# A helical minibinder against a Rhodovulum HPt domain-containing protein

Target, an HPt domain-containing protein from Rhodovulum (possibly one domain of it): MFVDLGEARAEGLIEMSVGRIEELLARLAIAAEDGRPETCAGLAREIRAVSDMIGLLSLSWAARGVERAALSRDPVALAATRDRLRRMALRSFRLTEELRHRSG

Starting binder, 82 residues: MSEEFWERFIDEYLSEDIAEILKKEIEKHPEEYKNLAIAIRKAMEKLSEKELKSLAAEIAFWVKEGDAEEVLRVADSLLEEL

In silico complex, binder last:
């Protein structure tokens, strides 16, 4: 369930948070390619925290999955959970952008 | 029936030990896993082989972790996507 934060302050927070998540996802991809599971877990934890802050619950759950797969040192699971995280991020970002356009 | 599709998925994409665990869970709680069966049927019809292998790897991970809630959450997420 997506939480509606309401005002211009909430809109600005969401925009900053989306940008931060995009940066974290890029760093996560690099860390995964480099075989650095502890770095992947840390980045996923940050994505989870930002997602929780702005109410993107599906994205938060997907990030938790990546964190747990990274800590398990299972590269197949890490790749699979990262795939779902990427799909959820794209879906969540389109939803937030759609809501912004409706207000404009 | 939808049981044939999801049983085929389990047998073809999951290791024998993971498949047995998941089948036993479904037999114990068929109503709770109803959405997983539907999601797998839709996935078998719509997803590529690569996407099915990724789905299987994620389900196998959560089964191995013993986390039924995450398996069901994967199912719910997939149903929203499809």
């Amino acid at each position: 369930m997506f939480v509606d934060l309401g005002e211009a302050r909430a809109e600005g927070l969401i925009e900053m948070s989306v940008g931060r998540i995009e940066e974290l996802l890029a760093r996560l991809a690099i860390a995964a390619e480099d075989g650095r599971p502890e770095t992947c877990a840390g980045l996923a934890r940050e994505i989870r925290a930002v997602s929780d802050m702005i109410g993107l619950l599906s994205l938060s759950w997907a990030a938790r999955g990546v964190e747990r797969a990274a800590l398990s040192r299972d590269p197949v699971a890490l790749a699979a959970t990262r795939d779902r995280l990427r799909r959820m991020a794209l879906r969540s970002f389109r939803l937030t952008e759609e809501l912004r356009h409706r207000s404009g | 029936m939808s049981e044939e599709f999801w049983e085929r998925f389990i047998d073809e994409y999951l290791s024998e030990d993971i498949a047995e665990i998941l089948k036993k869970e479904i037999e114990k709680h068929p109503e709770e896993y109803k959405n997983l069966a539907i999601a797998i049927r839709k996935a078998m019809e719509k997803l590529s082989e690569k996407e099915l292998k990724s789905l299987a790897a994620e389900i196998a991970f959560w089964v191995k972790e013993g986390d039924a809630e995450e398996v069901l959450r994967v199912a719910d997420s997939l149903l929203e996507e499809l």

The site is mostly helical. It combines small target residues (Gly65, Ala69, Ser72, Ala77, Ala80) with arginines at 64, 68, 84, 87 and 91 and aspartates at 74 and 83. The binder meets it with helices 4 and 5 and the loop between them.

All structures here are computed, and each outcome comes from comparing modelled interfaces, with nothing measured. Each round alters the baseline, the best design so far. Residues belong to the binder unless marked as the target's.

## Around the middle of helix 4

Round 1: What do p.Phe61Arg and p.Lys64Arg do?

Prediction: Predicted affinity falls sharply. In the baseline, Phe61 rests against target Arg68, Ala69, Ser72 and Ala77, while Lys64 pairs with target Asp74. The variant has no reliable placement, perhaps because a positive charge suits this partly nonpolar patch poorly.

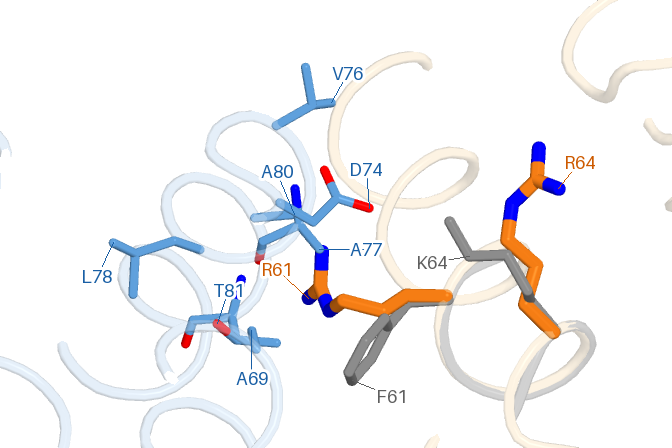
Changes p.Phe61Arg and p.Lys64Arg are overlaid on the earlier pose, with old side chains gray, new ones orange, and target residues including Ala69, Asp74 and Ala77 blue. The close-ups each come from a single predicted structure, whose polar contacts are dashed; some don't hold up in repeat predictions, and the text doesn't count them.

Round 2: How do p.Phe5Tyr and p.Glu58Asp fare?

Prediction: The pair ranks better and becomes the baseline. The shorter Asp58 keeps the salt bridge to target Arg84 but packs against target Ala80 instead of Thr81 and Arg84. This may free that arginine, which now also meets binder Glu70 and Ser77. Trp62 gains contact with target Thr81, while Phe61 loses target Arg68. Position 5 has no steady target contact either way.

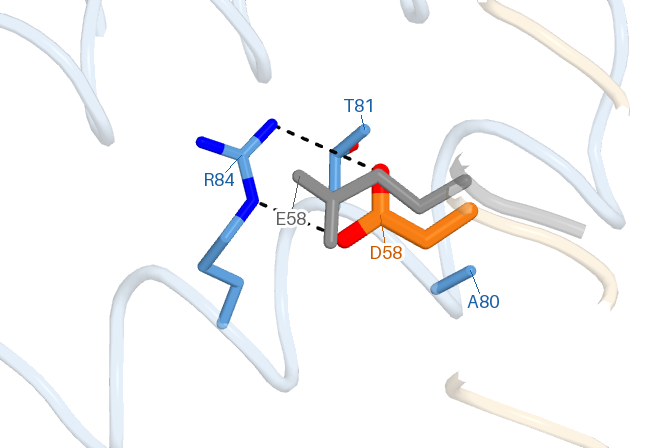
Change p.Glu58Asp is shown with target Ala80, Thr81 and Arg84.

Round 3: What follows from p.Ala57Leu and p.Phe61Ile?

Prediction: Together they are predicted to be strongly deleterious. Ala57 only grazes target Val76 and Ala80, and Phe61 covers target Ala69, Ser72 and Ala77. The variant cannot be placed confidently; leucine may crowd the surface, or branched isoleucine may fit worse than a flat ring.

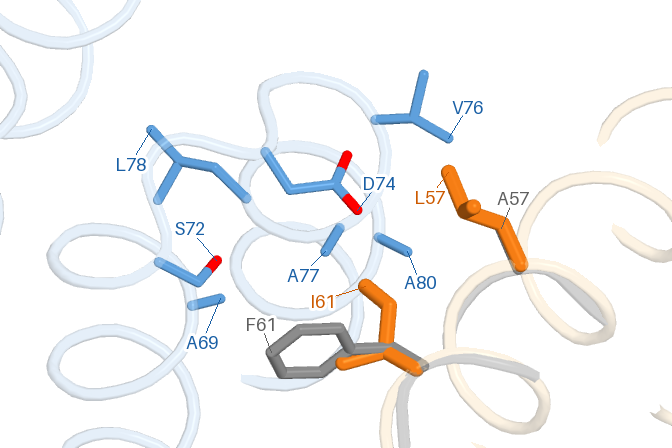
Changes p.Ala57Leu and p.Phe61Ile are overlaid on the earlier pose near target Ala69, Val76, Ala77 and Ala80.

Round 4: What about p.Phe61Tyr with p.Arg73Val?

Prediction: The variant ranks far worse. It sits differently: Tyr61 leaves the alanine-rich patch and merely brushes target Arg91 and Leu95, while position 73 moves from target Trp61 to Arg84. Either change could drive the shift.

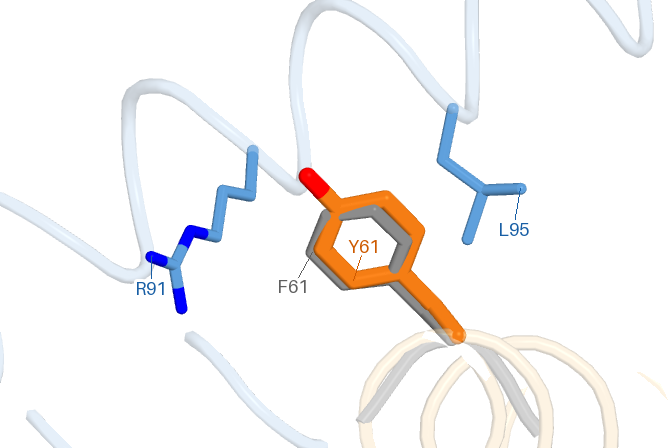
Change p.Phe61Tyr appears beside target Arg91 and Leu95, with the old binder overlaid on the new pose.

## Facing the target's arginines

Round 5: What is the effect of p.Trp6Leu and p.Leu78Gln?

Prediction: Predicted affinity rises, and both changes join the baseline. Leu78 has no steady target partner, whereas the amide of Gln78 hydrogen-bonds to target Arg87. That bond may help, but position 6 could also contribute, despite making no lasting target contact before or after.

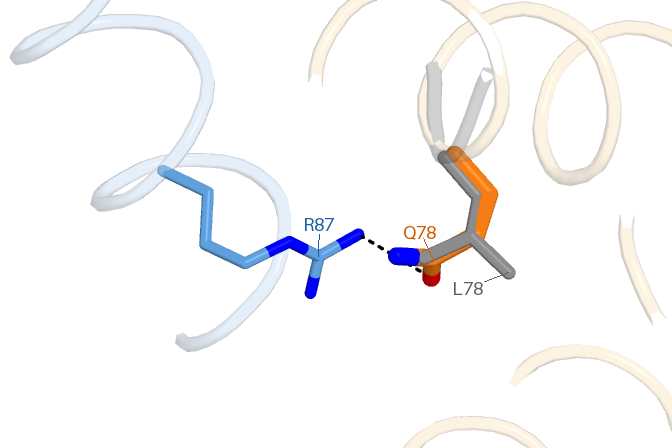
Change p.Leu78Gln is shown with target Arg87.

Round 6: How does the design respond to p.Ser54Tyr and p.Asp58Trp?

Prediction: The pair is predicted to be very harmful. Ser54 hydrogen-bonds to target Asp83, and Asp58 pairs with target Arg84. Bulky rings probably disrupt these short polar links, though the variant's position is too uncertain to tell.

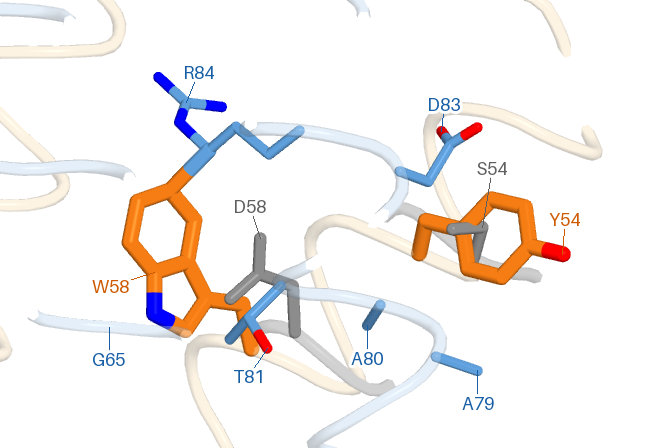
Changes p.Ser54Tyr and p.Asp58Trp appear with target Ala80, Asp83 and Arg84.

Round 7: Where do p.Phe61Met and p.Glu70Asp rank?

Prediction: They rank far worse than the baseline. No dependable complex emerges. Flexible methionine may cover the target's Ala69 and Ala77 less well than the ring, and aspartate may be too short to keep Glu70's salt bridge to target Arg84.

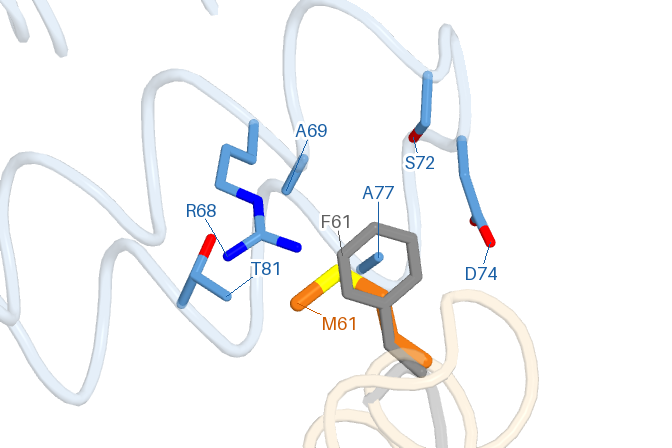
Change p.Phe61Met is overlaid on the earlier pose near target Ala69, Ser72 and Ala77.

Round 8: And p.Phe61Met with p.Trp62Ala?

Prediction: Predicted affinity falls steeply. Besides replacing Phe61, this removes the broad Trp62 ring that lies against target Gly65, Arg68 and Thr81. The binder's placement becomes unreliable, plausibly because so much packing surface is gone.

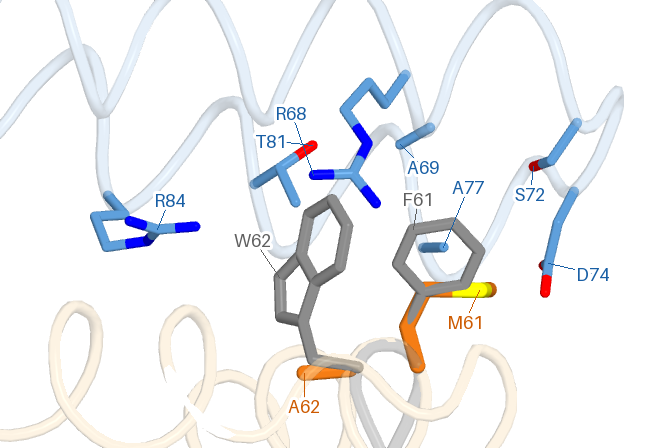
Changes p.Phe61Met and p.Trp62Ala are overlaid on the earlier pose near target Arg68, Ala69 and Thr81.

Round 9: What comes of p.Glu70Asp and p.Gln78Ile?

Prediction: They are predicted to be highly deleterious. Position 70 trades its salt bridge with target Arg84 for one with target Arg64 and leans on target Trp61. Nonpolar Ile78 loses the hydrogen bond to target Arg87, and Trp62 parts from target Thr81. The new contacts apparently do not repay these losses.

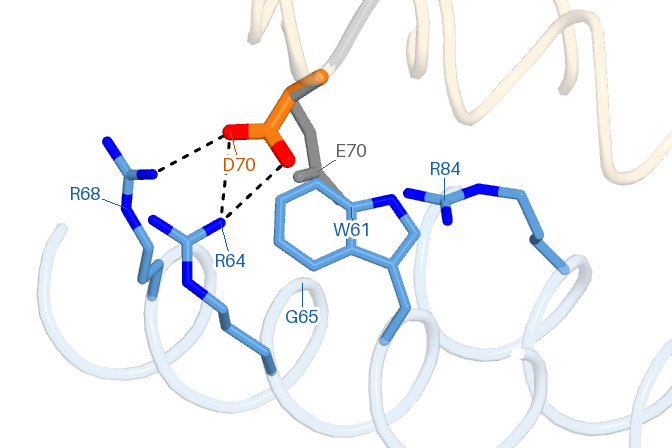
Change p.Glu70Asp is shown with target Trp61, Arg64 and Arg84.

Round 10: How do p.Phe61Leu and p.Asp67His compare?

Prediction: This variant ranks much worse. Leucine stays nonpolar but lacks the flat face Phe61 offers the target's alanines, and histidine removes the negative charge paired with target Arg68. With no trustworthy model of the complex, either loss could be responsible.

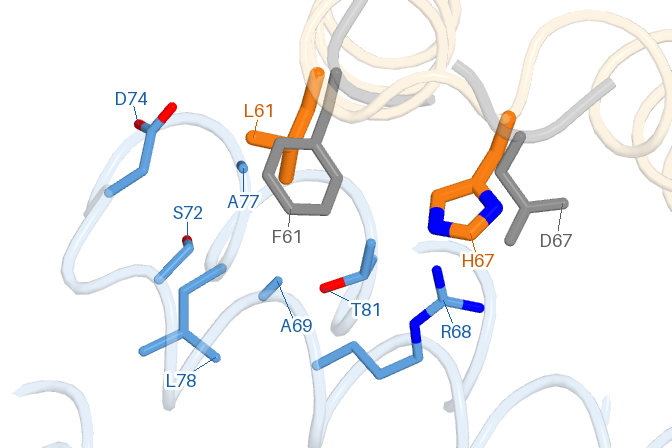
Changes p.Phe61Leu and p.Asp67His are overlaid on the earlier pose near target Arg68, Ala69 and Ala77.

## Helix 5 and its neighbours

Round 11: What happens with p.Ala37Pro and p.Ser77Asp?

Prediction: The pair is predicted to be neutral, so the baseline stays. Position 77 keeps its packing against target Met88 but not Arg84, and position 37 remains without a steady target contact. Phe61 regains target Arg68, while Asp58, Trp62 and Asp67 lose target Ala80, Thr81 and Arg68, respectively. The contacts do not explain why this costs so little.

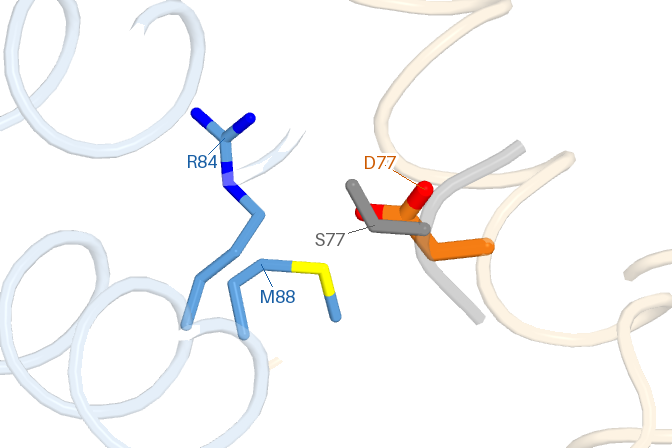
Change p.Ser77Asp appears with target Arg84 and Met88.

Round 12: What do p.Trp62Tyr and p.Arg73Thr bring?

Prediction: Predicted affinity falls markedly. Tyrosine offers target Gly65, Arg68 and Thr81 a smaller ring. Threonine removes a positive charge near target Arg64, but also the long chain resting on target Trp61. Lost packing may dominate, although the new contacts cannot be modelled reliably.

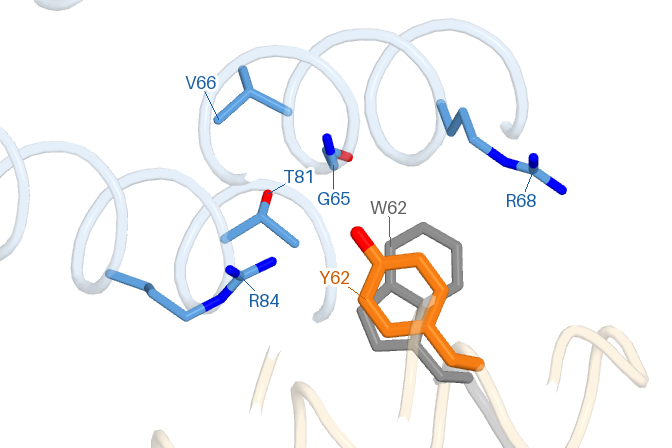
Change p.Trp62Tyr is shown with target Gly65, Arg68 and Thr81.

Round 13: How about p.Ser54Tyr with p.Arg73Met?

Prediction: The combination is predicted to be very harmful. Met73 preserves packing on target Trp61 without the like charge near target Arg64. Tyr54, however, swaps the hydrogen bond to target Asp83 for contact with target Ala79, and Glu80 loses a backbone hydrogen bond with target Arg91. The missing bonds are a plausible cause.

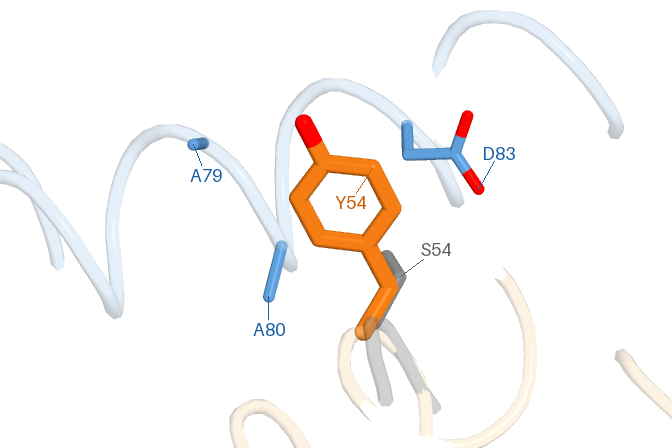
Change p.Ser54Tyr appears with target Ala79, Ala80 and Asp83.

Round 14: What results from p.Ser77Asp and p.Gln78Leu?

Prediction: The variant ranks about the same and is not carried forward. Asp77 keeps the packing against target Arg84 and Met88 and adds a salt bridge to that arginine. Leu78 gives up the bond to target Arg87, and Asp58 loses target Ala80. Gain and loss may cancel, or the Gln78 bond may matter little, which would point to Asp70 in round 9.

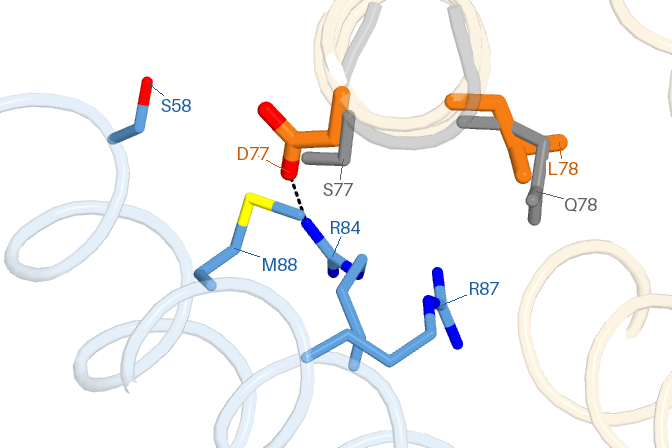
Changes p.Ser77Asp and p.Gln78Leu are shown with target Arg84, Arg87 and Met88.

## The aromatic pair, the loop and the flanks

Round 15: What do p.Phe61Tyr and p.Trp62Phe do together?

Prediction: They rank far worse. Yet both rings keep their packing partners, and Tyr61 adds hydrogen bonds to target Ser72 and the backbone of target Arg68. The contacts leave this result unexplained.

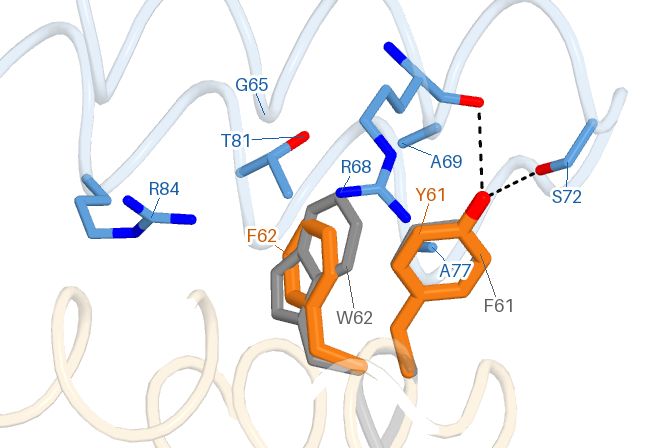
Changes p.Phe61Tyr and p.Trp62Phe appear with target Gly65, Arg68, Ser72 and Thr81.

Round 16: How do p.Ile38Glu and p.Asp67Asn turn out?

Prediction: Predicted affinity falls greatly. Uncharged Asn67 loses the salt bridge to target Arg68, while Trp62 loses target Thr81 and Glu70 loses target Arg84. The loop's charge probably matters, though Glu38, which like Ile38 has no steady target contact, could disturb the binder's fold.

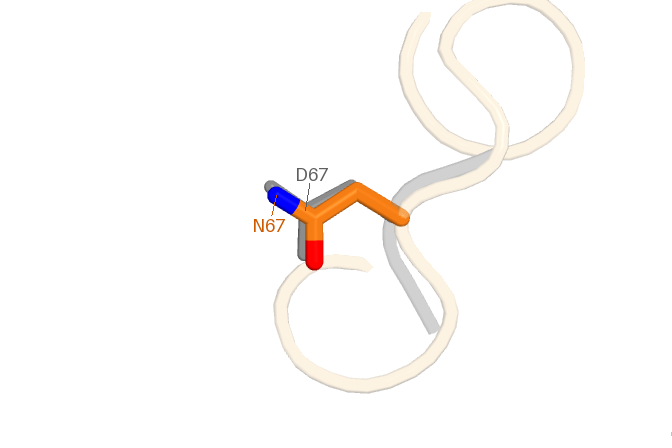
Change p.Asp67Asn is shown with the old binder overlaid on the new pose and no target residue near enough to draw.

Round 17: And p.Ile38Glu with p.Trp62Leu?

Prediction: These are predicted to be strongly deleterious. The variant finds no convincing position on the target. Leucine may fail to span target Gly65, Arg68 and Thr81 as tryptophan does, and an indirect effect of Glu38 remains possible.

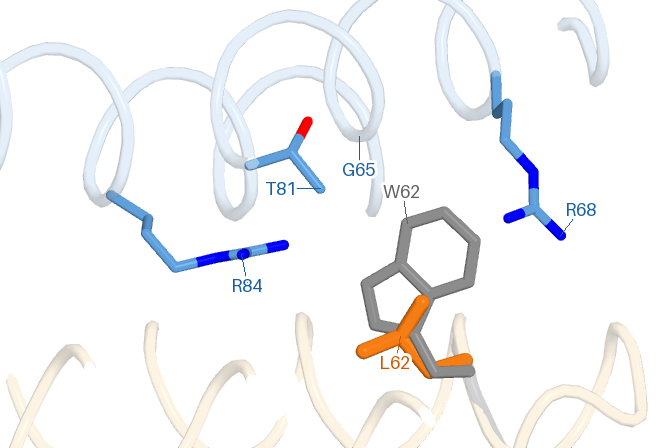
Change p.Trp62Leu is overlaid on the earlier pose near target Gly65, Arg68 and Thr81.

Round 18: What is the outcome of p.Ser54Ile and p.Val74Tyr?

Prediction: The design ranks much worse. Isoleucine lacks the hydroxyl that Ser54 offers target Asp83, and tyrosine may be too large where Val74 meets target Arg84. The variant's pose is too uncertain to confirm either idea.

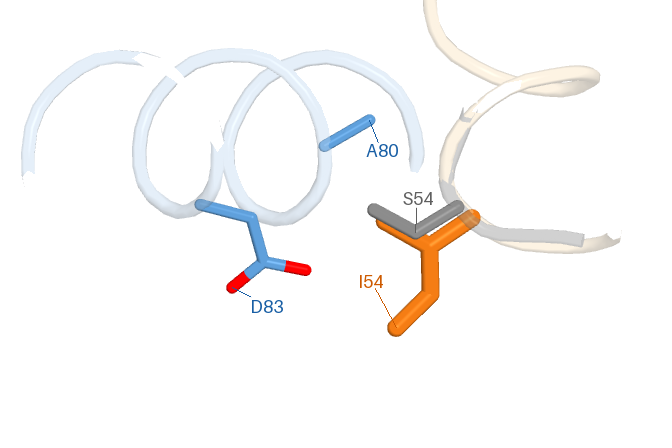
Change p.Ser54Ile is overlaid on the earlier pose near target Ala80 and Asp83.

## The whole interface

The best design is the baseline from round 5, carrying p.Phe5Tyr, p.Trp6Leu, p.Glu58Asp and p.Leu78Gln. It ranks far better than the start, and its interface is modelled with confidence.

Its sequence: MSEEYLERFIDEYLSEDIAEILKKEIEKHPEEYKNLAIAIRKAMEKLSEKELKSLAADIAFWVKEGDAEEVLRVADSQLEEL

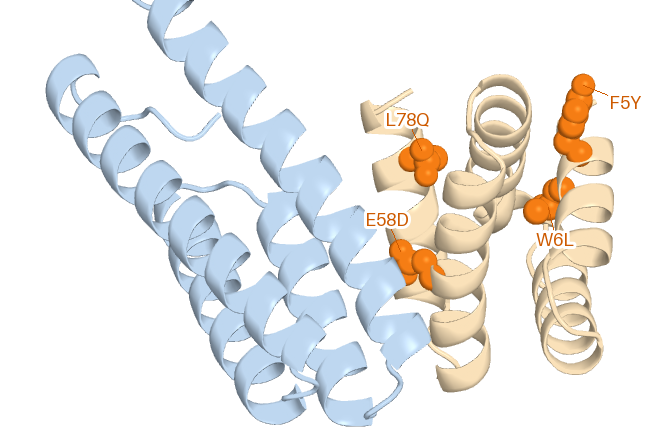
The final complex shows the target in pale blue and the binder in pale orange, with side chains that differ from the start as orange spheres.

Because the changes come in pairs, preferences at single positions are inferences. The predictions favor an aromatic centre, with Phe61 over target Ala69, Ser72 and Ala77, and Trp62 across target Gly65, Arg68 and Thr81. Every variant replacing either ranks far worse, even with another ring.

Around that centre, they favor acids facing the target's arginines: Asp58 and Glu70 at target Arg84, and Asp67 at target Arg68. Length seems to count as well as charge, with the shorter acid preferred at 58 and the longer at 70. Glu80 and Glu81 pair with target Arg91 and Arg87 but are never varied.

The favored design also keeps a small hydrogen-bond donor at 54, lysine at 64, arginine at 73 and compact valine at 74, while positions 77 and 78 appear more tolerant. The predictions argue against bulky side chains at 54, 58 and 74, removing the charge at 67, and substituting the aromatic pair.